# A nanobody against archaeal ribosomal protein L24e

Target, the archaeal 50S ribosomal protein L24e: MPKCTFCGNELTKGTGKMFVHTSGKIDFFCSSKCEKNMLELKRKPLNVRWTQEYRREHKKGINIEAKAESGTEQKAQPKSSGGKK

Starting binder, a 125-residue nanobody: QVQLVESGGGSVQAGGSLRLSCAASGNLSSWAIMGWFRQGPGKEREGVASIIIWFGNPYYTDSVKGRFTISQDNAKNTIYLQMNSLKPEDTAMYFCAGAYDNDAYINRPESYAYWGRGTQVTVSS

In silico complex, binder last:
């Protein structure tokens, strides 16, 4: 199931949009809000508090190897302990 | 574990038709994008047709547009490539490929994480 390229939430069946860049990159958007934030306002998900990327990075740095398995939102213990915000 | 199994390849004379199938493990709806790539002798692997599974949108390289049709059957967890009006330059090993996440590029093989073993298509003049 694809996830929104901006906010990271799963798309709801029957809704959403996609955009294919000239480079061939495919973006999926769950709503016009996310599409506007990324394409029109040029915001980065990492800098927007309500995105999954922001929350993961600022709660526990990106763990690409562990996360590569998957869309599991496993409650992994953060290695850089104690960080919160 | 992910498996993609192609079938339907073979030999045909120019002007003929073939239909390739790619059976995917699991539910087809779990894939973000799937597609067909091909590689001729001494050439780089190139995109042929792709389908964005969630939306059903097909994309084709210019050389096959109008002749090839990609489709999906979610009940059978299978995508198809109907190849009509085949030409000798369509001769290649055809591969099914897929990606679960958003990082795929529609025509870049290196961005697809999962691949089948390929099926040979040979078009004689």

The site combines the target's strand residues K17, M18, V20, G24, K25, I26 and F28 with loop residues at M1–K3, L11–G16 and S23. The binder starts with CDR2 against the loops and the nonpolar strand residues, and CDR3 along target S23–I26. Numbering runs sequentially along each chain, with no antibody scheme, and every change is in the binder. All structures and binding outcomes here are computed predictions, with no measurements behind them.

## The rim and the nonpolar face

R108K changes a CDR3 arginine that only grazes target S23. The variant and the starting design are predicted to bind about equally, so the start remains the current lead. Lysine makes no steady contact, while binder W54 picks up target T12. This peripheral position seems indifferent to which positive side chain it carries.

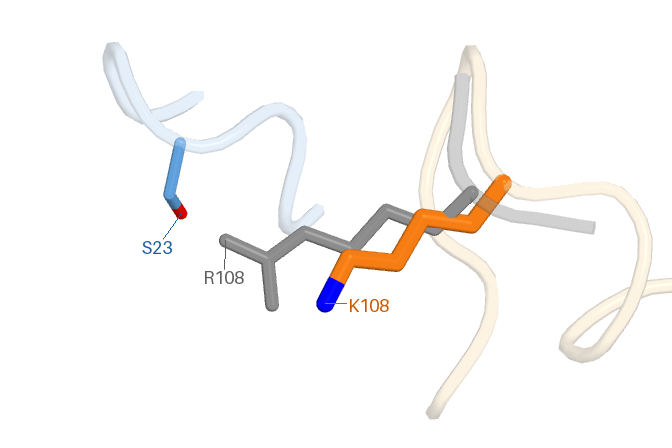
R108K beside target S23, with the old side chain gray, the new one orange and target residues blue, as in all close-ups. Here and below, any dashes link polar atoms that lie close in one sampled model; the text goes by what most predictions agree on, which may be fewer bonds.

Next come W54F, G56R and I106Y together. W54 lies against target M1, P2, L11 and K13, G56 has no steady partner, and I106 touches target G24 and I26, with a backbone hydrogen bond to G24. The model expects binding to rise, and this becomes the current lead.

F54 adds target T12, Y106 adds V20, and R56 makes no lasting contact. Binder I33 slips from target I26, but CDR3 gains: N102 reaches target P2, D103 forms a salt bridge with K25, and A104 pairs its backbone with I26. Closer seating of CDR3 may be the benefit, though no single change can claim it.

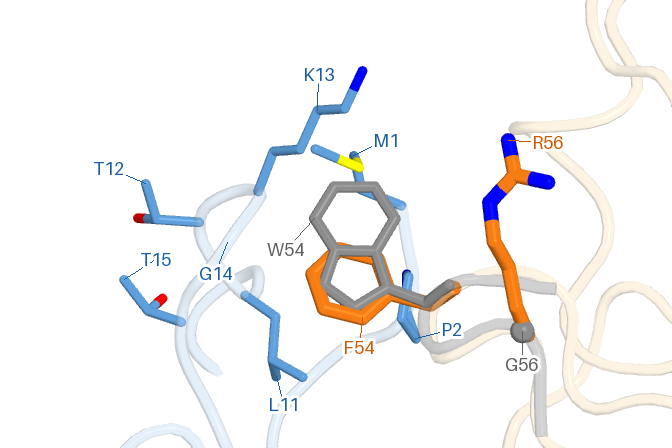
W54F and G56R with target M1, P2 and L11–T15.

Y59Q replaces a CDR2 tyrosine resting on target M18 and V20. Relative to the current lead, the predicted binding is far better, and Q59 is carried forward. Glutamine keeps only V20. The contacts don't explain the gain, although a slimmer, flexible side chain may ease crowding.

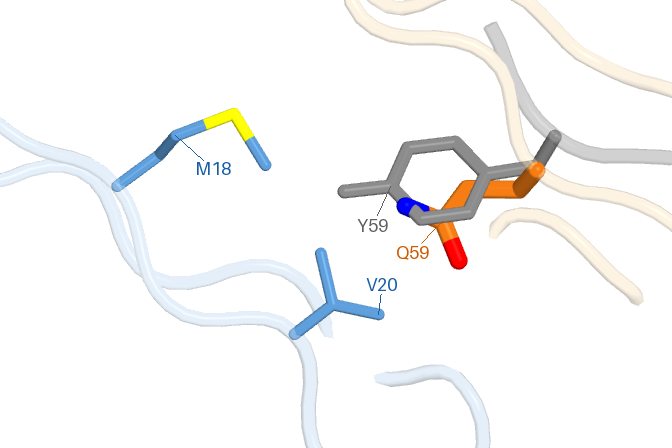
Y59Q with target M18 and V20.

I52W changes the isoleucine nestled among target M18, I26 and F28. Under I52W, modelled binding is far worse, and the change is dropped. The model cannot place the binder reliably. The indole is probably too large for the space between those nonpolar side chains.

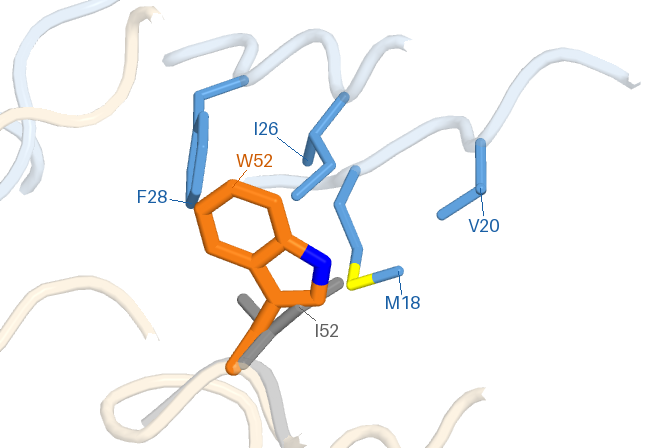
I52W overlaid on the lead's pose, with target M18, V20, I26 and F28.

F55Y, Y105M and Y106N arrive as a set. F55 contacts target L11, G16, K17, M18 and F28, Y105 lies along target S23–K25, and Y106 covers target V20, G24 and I26. With these included, the binder is expected to fall far short of the current lead. Its position becomes uncertain, and with both CDR2 and CDR3 altered, this variant alone cannot assign the blame.

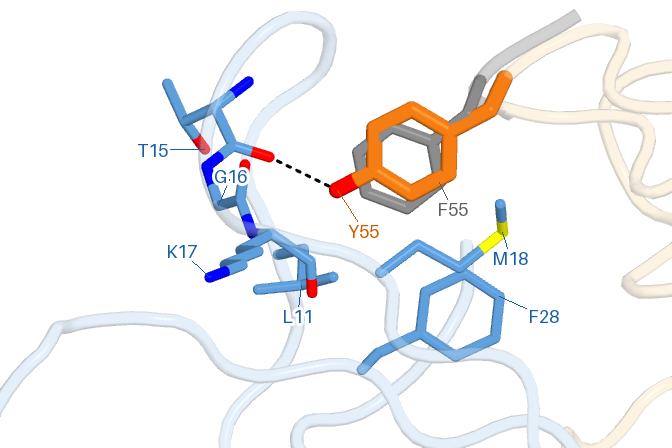
F55Y with target L11, T15–M18 and F28.

N57W replaces an asparagine touching target M18. My read of the prediction is a large loss in affinity, so N57 stays. Tryptophan reaches both M18 and V20, and binder N102 gains target K3. However, binder Q59 loses target V20, and binder N107 loses its hydrogen bond to the target S23 backbone. The ring seems to win contact at its neighbours' expense.

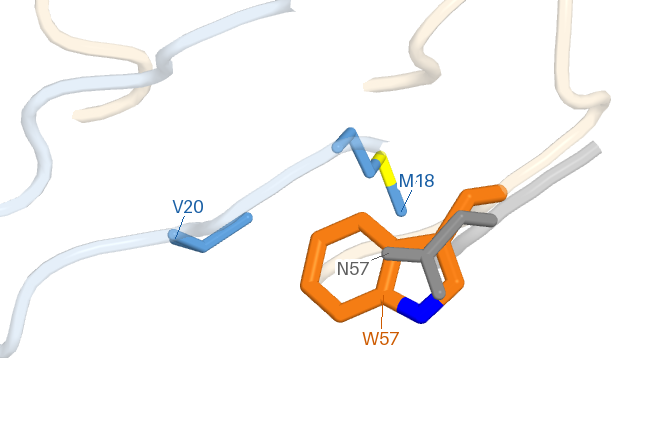
N57W with target M18 and V20.

I33T, F55I and Y105F alter all three CDRs. I33 now just brushes target I26, F55 sits between target L11, M18 and F28, and Y105 follows target S23–K25. Against the current lead, the variant is predicted to bind much more weakly and is set aside. No dependable pose emerges. Losing the flat ring at 55 could matter, but so could either companion change.

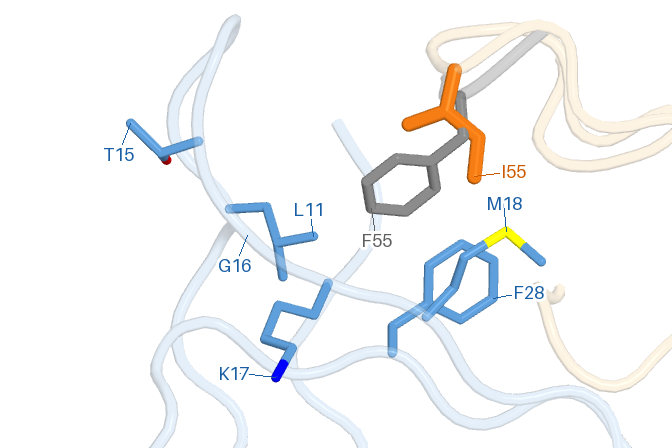
F55I overlaid on the lead's pose, with target L11, T15–M18 and F28.

## The strand edge and neighbouring contacts

I52V, D103E and N107Y change the contact with target M18, I26 and F28, the salt bridge to target K25, and the hydrogen bond to target S23, respectively. The model expects binding to fall sharply, so the lead stands. The binder has no convincing placement. Valine might leave a gap, and glutamate or tyrosine might misalign the polar contacts, but these effects cannot be separated.

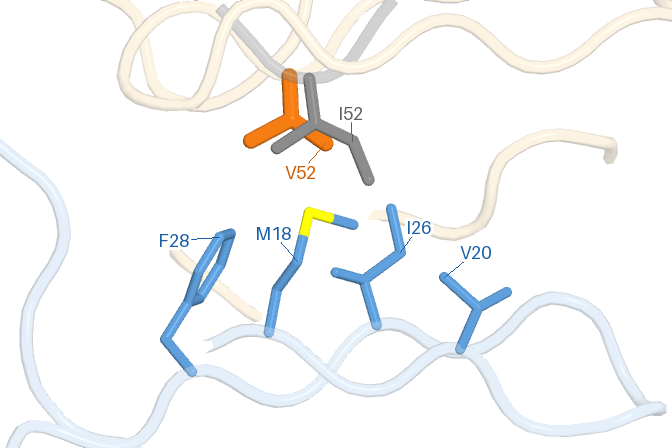
I52V with target M18, V20, I26 and F28.

I52Y, N102D and N107Y revisit two of those positions and add N102, which touches target P2 and F28 and hydrogen-bonds to the K3 backbone. Relative to the current lead, this is a far poorer predicted binder, and it is discarded. The pose is again unresolved. Tyrosine may crowd position 52, as tryptophan seemed to, and aspartate lacks asparagine's side-chain hydrogen-bond donor, but neither is isolated here.

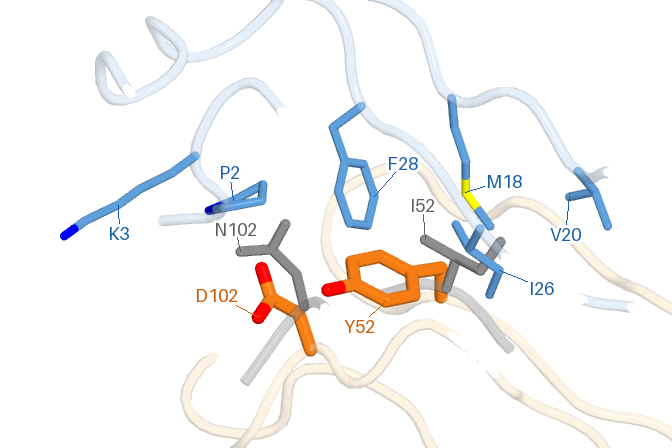
I52Y and N102D with target P2, K3, M18, V20, I26 and F28.

Y105M now comes alone, replacing the ring along target S23, G24 and K25. Under this change, computed binding is much worse, and Y105 stays. Methionine keeps G24 and K25 but loses S23. Binder A104 and Y106 both let go of target I26, and N107 loses its bond to target S23. The tyrosine probably braces this stretch of CDR3 against the strand.

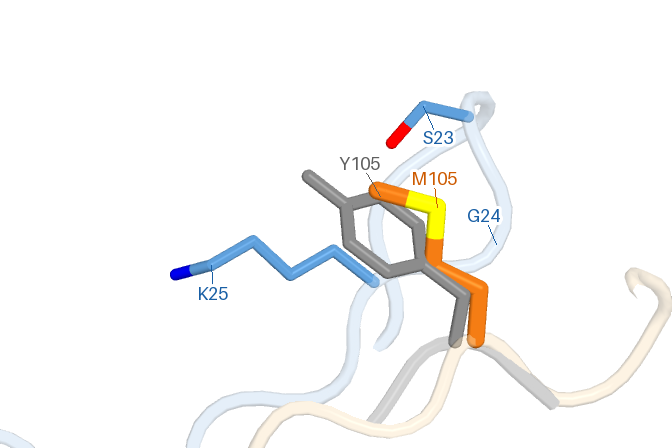
Y105M with target S23, G24 and K25.

F54W, F55L and Y106R replace three aromatics: F54 on target M1, P2 and L11–K13, F55 between target L11, M18 and F28, and Y106 over target V20, G24 and I26. Carrying these, the binder is expected to trail the current lead by a wide margin. It has no well-defined pose. The start accommodated W54, which points tentatively to the lost ring at 55 or the charge placed over nonpolar residues at 106.

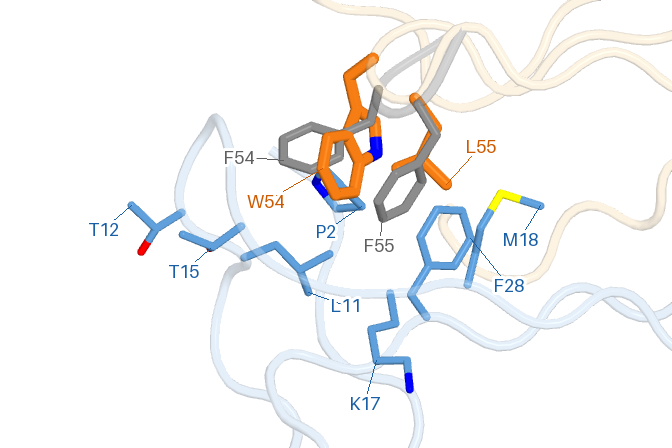
F54W and F55L overlaid on the lead's pose, with target P2, L11, T12, T15, K17, M18 and F28.

N57I puts a branched side chain where asparagine meets target M18. I read the prediction as a large drop in affinity, and the lead is unchanged. Isoleucine keeps M18, but binder N107 again loses its bond to target S23. Both nonpolar replacements fare badly, suggesting that a small polar residue suits position 57, though the contacts leave the mechanism unclear.

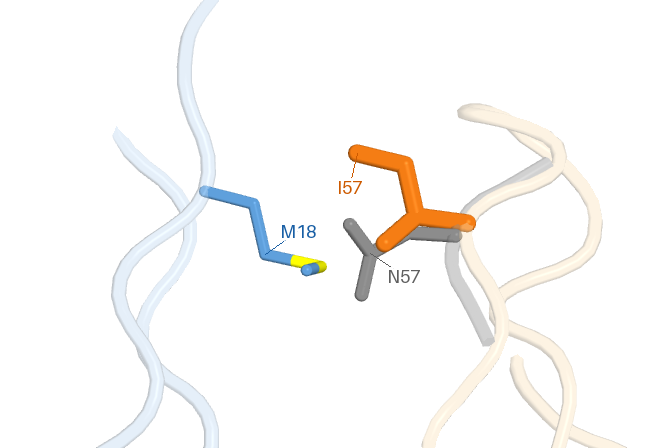
N57I with target M18.

Y106Q replaces the ring covering target V20, G24 and I26, at a position whose backbone bonds to G24. The variant is predicted to bind far more weakly than the current lead and is not kept. The model settles on no reliable arrangement. A polar amide is probably poor cover for valine and isoleucine.

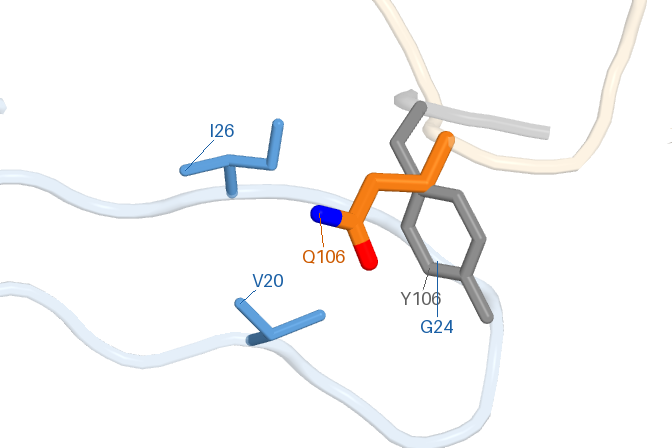
Y106Q with target V20, G24 and I26.

Y106N puts a shorter amide in place of the same tyrosine. The model expects binding to fall steeply, so Y106 remains. Asparagine keeps target G24 and the backbone bond but loses V20 and I26. Binder I33 gains target I26 and N102 gains K3, while the salt bridge from binder D103 to target K25 breaks. Together, the two amides suggest that this position needs nonpolar bulk as well as backbone pairing.

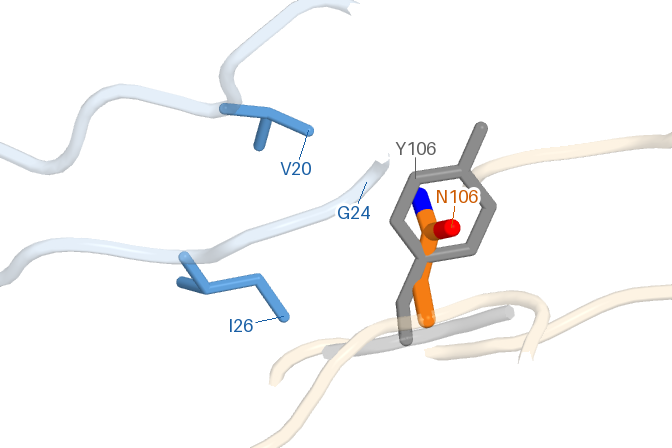
Y106N with target V20, G24 and I26.

## CDR1 and the surface around target F28

I33T, F55M and A104G change the glancing contact with target I26, the ring between target L11, M18 and F28, and the residue whose backbone pairs with target I26. Relative to the current lead, the trio makes a much poorer predicted binder and is dropped. No trustworthy pose results. Methionine and glycine both add flexibility, which might loosen the loops, but the cause is unresolved.

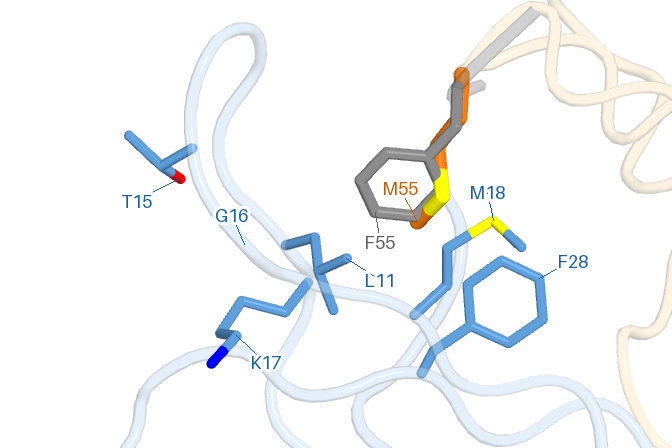
F55M overlaid on the lead's pose, with target L11, T15–M18 and F28.

A32I enlarges a CDR1 alanine with no steady target contact. Under A32I, predicted binding is better, and this becomes the current lead. Isoleucine reaches target P2 and F28, while binder N102 gains target K3 and Y106 loses target I26. The branched side chain probably fills nonpolar space that alanine left empty.

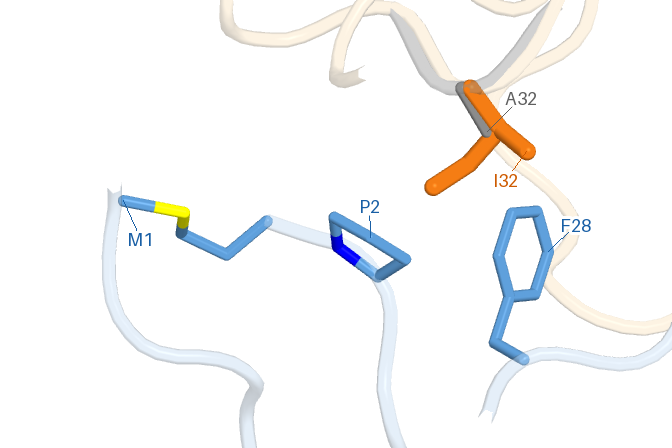
A32I with target M1, P2 and F28.

S29L, N102A and Y106L come together. S29 skims target M1, N102 touches target P2 and K3 and bonds to the K3 backbone, and Y106 rests on target V20 and G24. With this set, the binder is expected to lag far behind the current lead, and its placement is uncertain. Alanine cannot make a side-chain hydrogen bond and leucine covers less than tyrosine, but neither effect is tested alone.

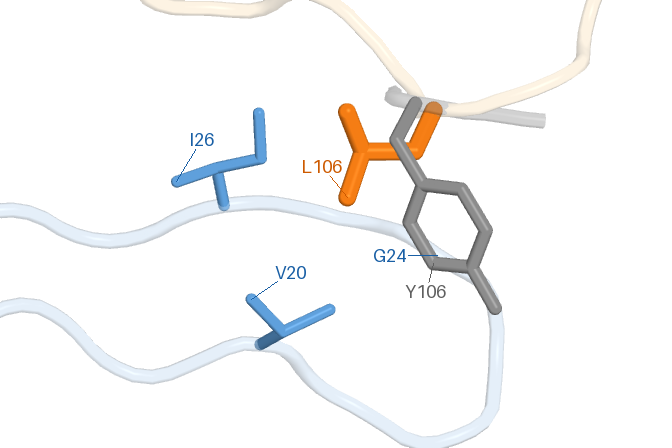
Y106L with target V20, G24 and I26.

F55Y, now by itself, adds a hydroxyl to the ring contacting target L11, G16, K17, M18 and F28. My read is a predicted loss in affinity, milder than in the earlier triple change, and F55 stays. Tyrosine keeps every partner except G16. The hydroxyl may fit poorly in this snug, largely nonpolar spot.

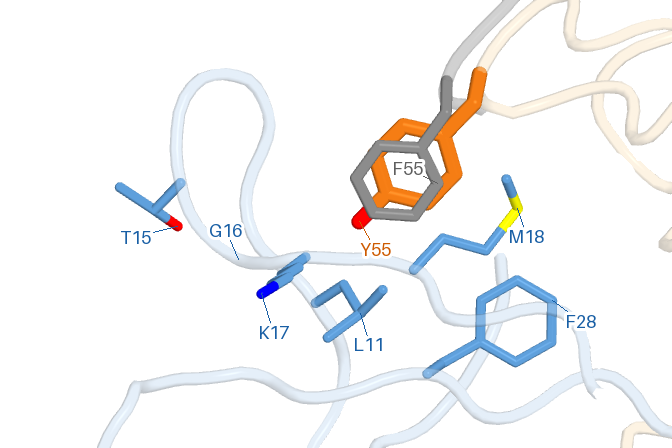
F55Y with target L11, T15–M18 and F28.

## What this target wants

The best design overall carries A32I, W54F, G56R, Y59Q and I106Y. It has a confidently modelled interface and is predicted to bind far better than the start.

Final sequence: QVQLVESGGGSVQAGGSLRLSCAASGNLSSWIIMGWFRQGPGKEREGVASIIIFFRNPQYTDSVKGRFTISQDNAKNTIYLQMNSLKPEDTAMYFCAGAYDNDAYYNRPESYAYWGRGTQVTVSS

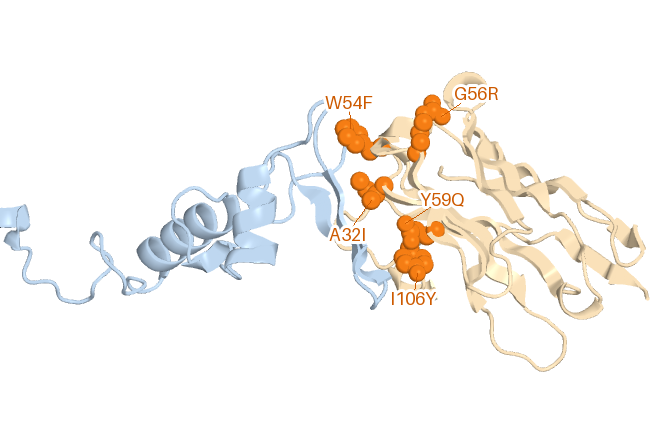
The final complex, with the target pale blue, the binder pale orange and side chains that differ from the start as orange spheres.

The predictions favor closely fitted nonpolar side chains on the target's nonpolar face: I32 against target P2 and F28, I52 among target M18, I26 and F28, and F55 between target L11, M18 and F28. F54 covers the adjoining target loops, though its own benefit is not isolated. Beside target M18 and V20, the model prefers polar N57 and Q59.

Along the strand edge, the predictions favor tyrosines at 105 and 106, with backbone bonds from binder A104 and Y106 to target I26 and G24. Binder N102 and N107 bond to the target backbone at K3 and S23, and D103 pairs with target K25, although these three are changed only in combinations.

The predictions argue against tryptophan at 52, a hydroxyl at 55, nonpolar bulk at 57, methionine at 105 and amides at 106. Added bulk helps where it appears to fill empty space, as at 32, without displacing a neighbour.